# Mutating a nanobody against a Paniceae protein

The target is a reverse transcriptase zinc-binding domain-containing protein from Paniceae.

Target sequence: MHLESYRCVLCVEDVDEDILHLFFQCPFSQACWIYLGIEWDTSIEHQLMFLRAREKFGPIIFREIIILAMWALWTHRNSIIFDGACRSFAVWRRRFIDEMNAVTLRVKPMLKDKFNLW

Starting nanobody, numbered sequentially: QLQLVESGGGLVQAGGSLRLSCTASGSAIIMGWFRQGPGKEREFVAYINVKNGNTYYADSVKGRFTISRDNAKNTLYLQMNSLKSEDTAVYYCAAARIDDDYLYSVWGKGTRVTVSS

All structures and outcomes here come from computational predictions of the interface, not from measurements.

## Candidate 1

Q: The starting nanobody is our working design. Its Y104 rests against target V12 and hydrogen-bonds to E13, while its Y102 has no steady partner. Could Y102L with Y104F cost it some grip?

A: Yes, the predicted grip loosens greatly, leaving no reliable pose. Losing the Y104 hydroxyl may contribute, but neither mutation is tested alone.

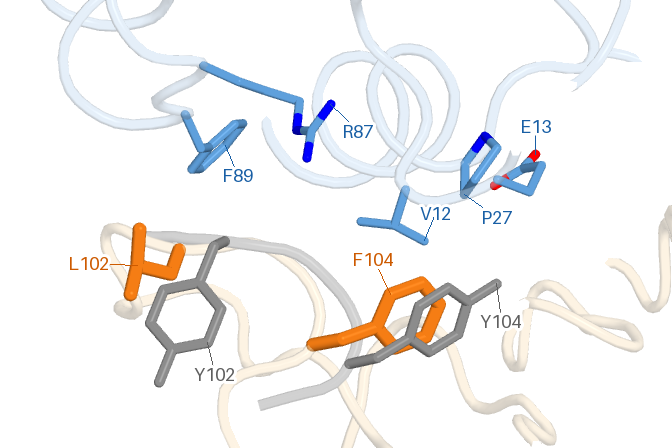
Y102L and Y104F near target V12, E13 and F89, with old side chains gray, new ones orange and target residues blue. The close-ups each come from a single predicted structure, whose polar contacts are dashed; some don't hold up in repeat predictions, and the text doesn't count them.

## Candidate 2

Q: Binder K51 touches target I34, and binder Y104 meets V12 and E13. I need something at least as good as the working design. Does K51R with Y104E clear that bar?

A: No, it is predicted to fall far short, and its placement is uncertain. A plausible cause is trading an aromatic ring for a negative charge beside the target's acidic E13.

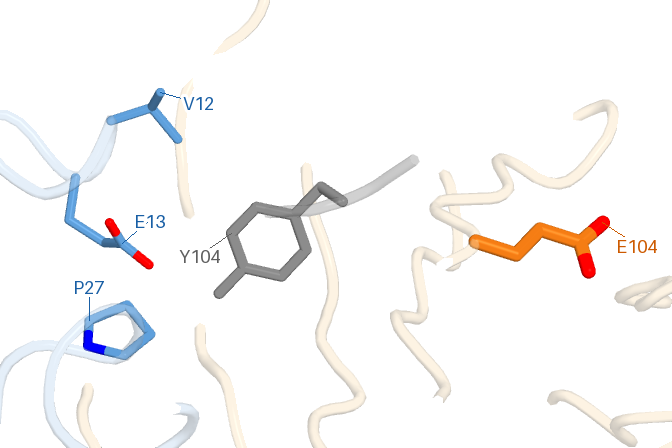
Y104E, overlaid on the earlier pose, near target V12, E13 and P27.

## Candidate 3

Q: Binder K51 lies against target I34, while binder N52 only grazes Q30 and W40. What happens to binding with K51F and N52V?

A: Predicted binding stays about level, and neither mutation is kept. F51 still touches target I34, and V52 meets E39, suggesting that these positions tolerate quite different chemistry.

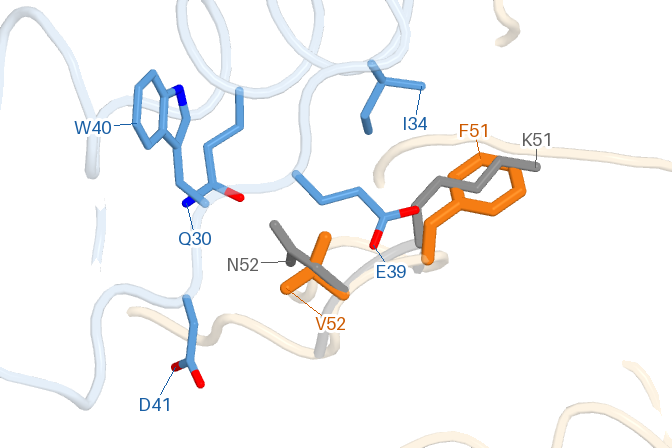
K51F and N52V near target Q30, I34, E39 and W40.

## Candidate 4

Q: Binder Y56 leans on target V15 and Q25. Would ordering Y56H give me a better binder?

A: No, an equivalent one is expected, so the working design stands. H56 only brushes target E13 and Q25, while binder Y47 gains contact with E13. The packing of Y56 seems dispensable.

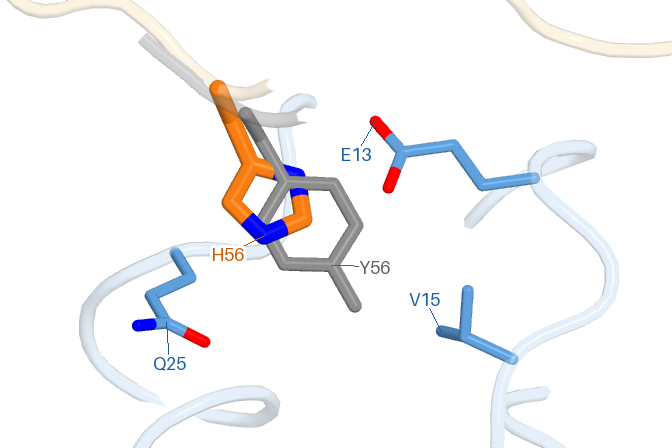
Y56H near target E13, V15 and Q25.

## Candidate 5

Q: Binder L103 nestles against target P27 and F28. True or false: L103M changes binding very little.

A: False; predicted binding deteriorates, and no dependable pose emerges. Methionine is also hydrophobic, so this patch may prefer leucine's branched shape to a longer, more flexible chain.

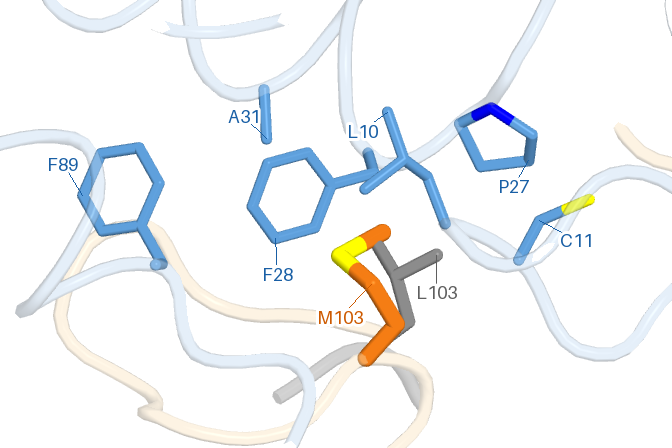
L103M near target P27, F28 and F89.

## Candidate 6

Q: Binder D101 hydrogen-bonds to target S88 and the A90 backbone, and pairs backbone to backbone with F89. Which binds more strongly, D101L or the working design?

A: The working design, by a wide computed margin. The candidate cannot be placed reliably. Leucine's side chain accepts no hydrogen bonds, so it probably suits the start of this target helix poorly.

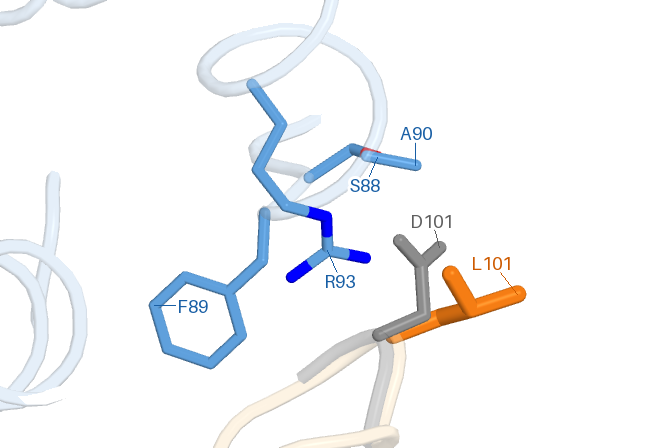
D101L, overlaid on the earlier pose, near target S88, F89, A90 and R93.

## Candidate 7

Q: Binder Y47 lies against target P27 and Q30, hydrogen-bonding to Q30 and the Q25 backbone. Could Y47D weaken the binder's grip?

A: Yes, the modelled grip loosens sharply, with no trustworthy pose. Aspartate is probably too short to reach those partners, and target E13 may repel it.

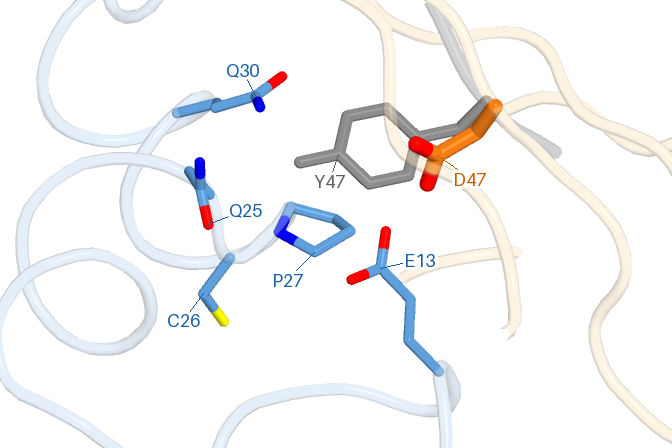
Y47D near target E13, Q25, P27 and Q30.

## Candidate 8

Q: Y56N replaces the binder ring that touches target V15 and Q25. Does it at least match the working design?

A: Yes, it is predicted to surpass it by far, and it becomes the working design. N56 hydrogen-bonds to target E13. Binder Y47 also gains contact with E13, and binder N54 hydrogen-bonds to target Q30, though binder N49 leaves target I34. Histidine brought no gain here, so the benefit likely comes from the new hydrogen bonds more than from removing tyrosine.

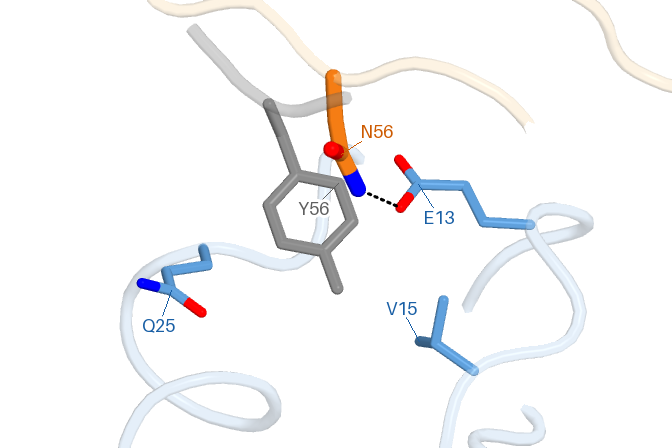
Y56N near target E13, V15 and Q25.

## Candidate 9

Q: Binder N56 now bonds to target E13, and binder Y104 rests on V12. What happens to binding with N56Y and Y104E?

A: Predicted binding deteriorates greatly, and the pose is uncertain. Both may hurt: one undoes the previous gain, and the other puts charge beside hydrophobic V12.

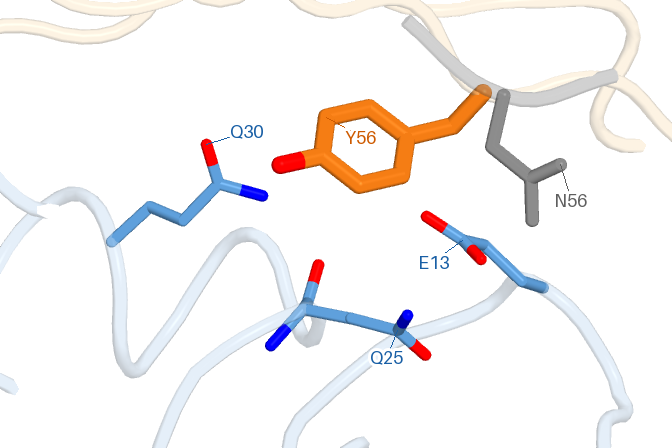
N56Y, overlaid on the earlier pose, near target E13, Q25 and Q30.

## Candidate 10

Q: The backbone of binder D100 hydrogen-bonds to target R93. Would ordering D100R give me a better binder?

A: No, a far worse one is expected, without a reliable pose. A backbone bond alone does not explain this, though arginine might repel R93 or reshape the binder loop.

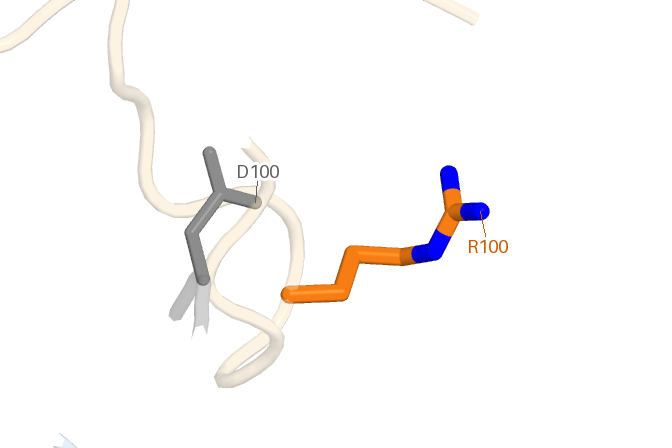
D100R, overlaid on the earlier pose, with no target residue close enough to draw.

## Candidate 11

Q: Binder D101 now forms a salt bridge with target R93, alongside its backbone bond to F89. True or false: D101V changes binding very little.

A: False; computed binding drops steeply. The backbone bond survives, but the salt bridge disappears, as does binder N54's bond to target Q30. The acidic side chain appears to matter.

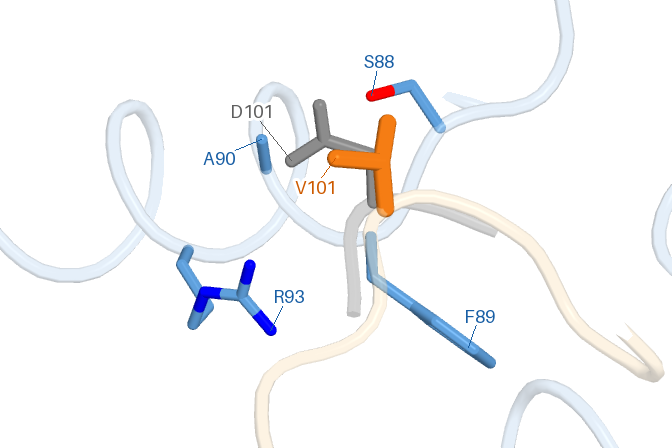
D101V near target S88, F89, A90 and R93.

## Candidate 12

Q: Binder I29 touches target A31 and I34, while binder D101 engages F89 and R93. Rank I29V with D101S against the working design: which binds more strongly?

A: The working design is predicted to be much stronger. V29 retains both partners, whereas S101 keeps only the backbone bond, and binder N54 again loses its bond to target Q30. The resemblance to D101V points toward the missing charge, without clearing I29V.

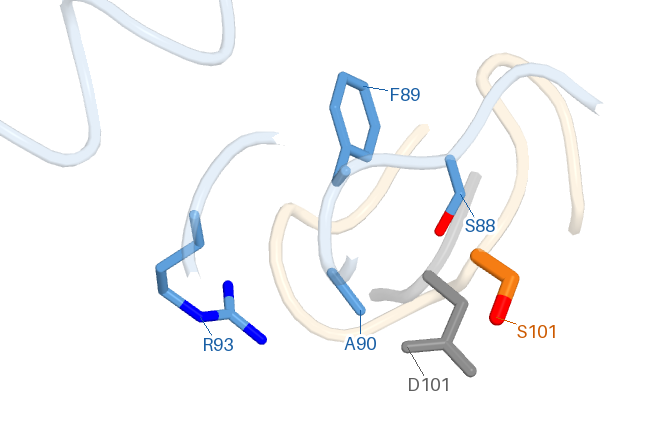
D101S near target S88, F89, A90 and R93.

## Candidate 13

Q: Binder Y102 skims target F89, and binder L103 sits against P27, F28 and F89. Could Y102H with L103G cost some grip?

A: Yes, the predicted grip loosens greatly, and no convincing pose remains. Glycine probably leaves the hydrophobic patch uncovered and the loop floppier; histidine's share is unknown.

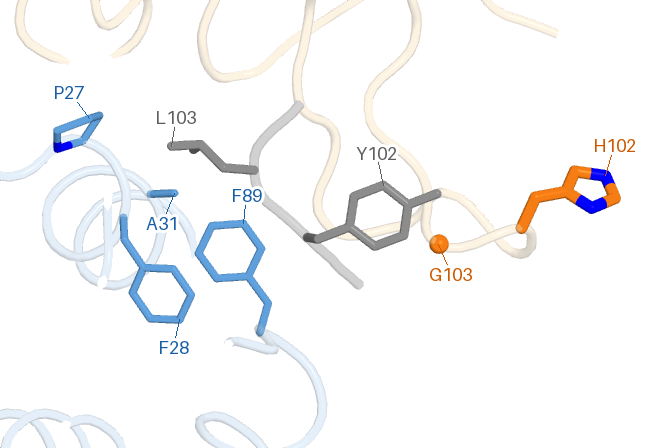
Y102H and L103G, overlaid on the earlier pose, near target P27, F28 and F89.

## Candidate 14

Q: Y102W enlarges the binder ring that skims target F89. I need to at least equal the working design. Does it clear that bar?

A: Yes, it roughly matches it in the prediction, but is not carried forward. W102 reaches target L10, V12, F28 and R87. Binder D101 and L103 pick up target S88 and C11 respectively, while binder I98 loses Y35. The broader contact does not explain the level result.

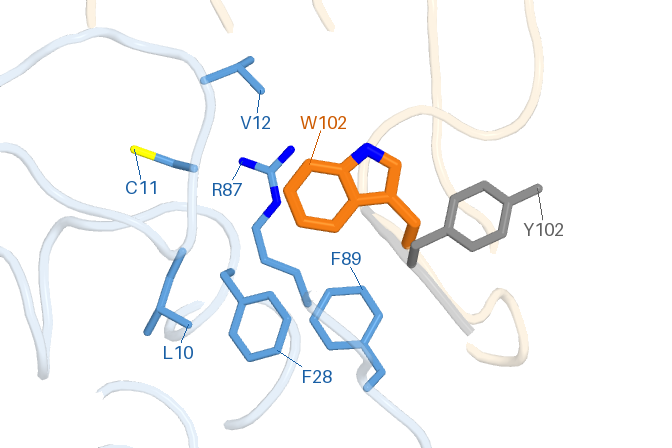
Y102W near target L10, V12, F28 and R87.

## Candidate 15

Q: Binder L103 covers target P27, F28 and F89. What happens to binding with L103I?

A: Modelled binding deteriorates severely. I103 retains only F28, and target Q30 loses its bond to binder N54 while gaining contact with binder N49. Branching nearer the backbone apparently spoils the fit.

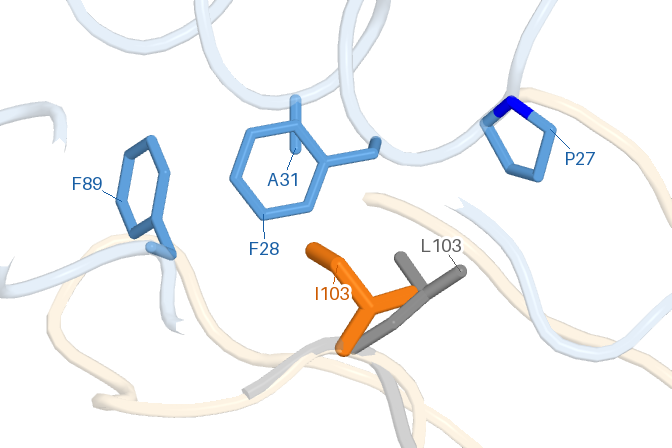
L103I near target P27, F28, A31 and F89.

## Candidate 16

Q: Binder Y47 contacts target E13, Q25, P27 and Q30, and binder D101 engages F89 and R93. Would ordering Y47R with D101E give me a better binder?

A: Yes, a better one is predicted, and both mutations join the working design. R47 gives up target Q30 but keeps P27 and the Q25 backbone bond, adding a salt bridge to E13. E101 keeps the backbone bond to target F89 and touches A90, but loses the R93 salt bridge. The new charge pair may drive the gain, although neither mutation is isolated.

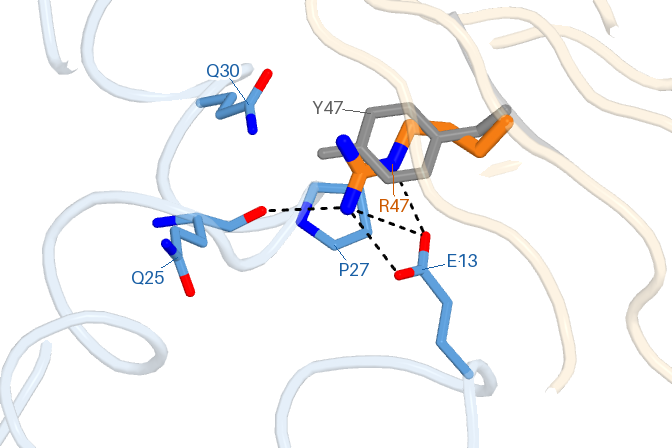
Y47R near target E13, Q25, P27 and Q30.

## Candidate 17

Q: Binder D100 now only grazes target F89 and R93, and binder Y104 rests on V12. True or false: D100I with Y104I changes binding very little.

A: False; predicted binding becomes far worse, with no dependable pose. Losing the ring against V12 or distorting the loop could be responsible.

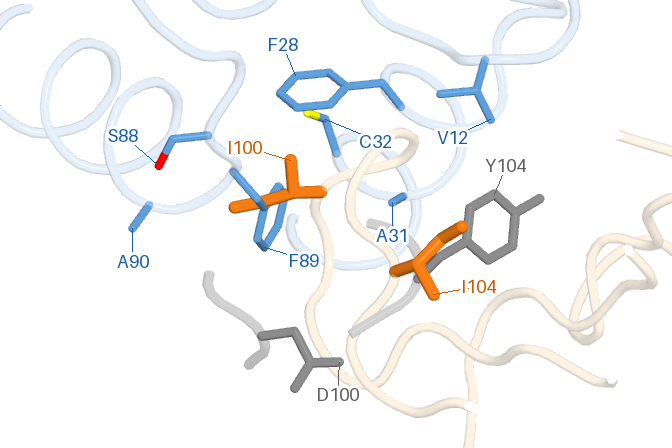
D100I and Y104I, overlaid on the earlier pose, near target V12, F28 and F89.

## What this target wants

The best design carries Y47R, Y56N and D101E. It has a confidently modelled interface and is predicted to bind far better than the start.

Final sequence: QLQLVESGGGLVQAGGSLRLSCTASGSAIIMGWFRQGPGKEREFVARINVKNGNTNYADSVKGRFTISRDNAKNTLYLQMNSLKSEDTAVYYCAAARIDDEYLYSVWGKGTRVTVSS

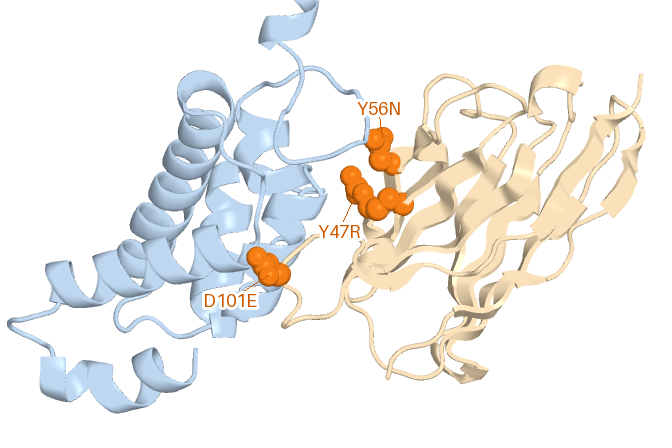
The final complex, with the target pale blue, the binder pale orange and the mutated side chains as orange spheres.

The predictions favor polar partners for target E13: asparagine at binder position 56, the clearest single gain, and arginine at 47, tested only alongside E101. They favor leucine at 103 against target P27 and F28, and an acidic residue at 101 near target F89 and A90, even without a salt bridge to R93.

Other binder residues complete the modelled interface, though their individual importance is untested. Aromatic F34 and Y104 cover target V12, and F44 meets target E13. Polar N49 and N54 bond to target Q30, while I29, K51 and I98 line the target helix around A31, I34 and Y35.

Binder positions 51, 52 and 102 tolerate some changes without predicted benefit. The predictions argue against aspartate at 47, arginine at 100, uncharged residues at 101 and even close relatives of leucine at 103. Tyrosine is the cautious choice at 104, since every candidate replacing it fares far worse, though each also carries another mutation.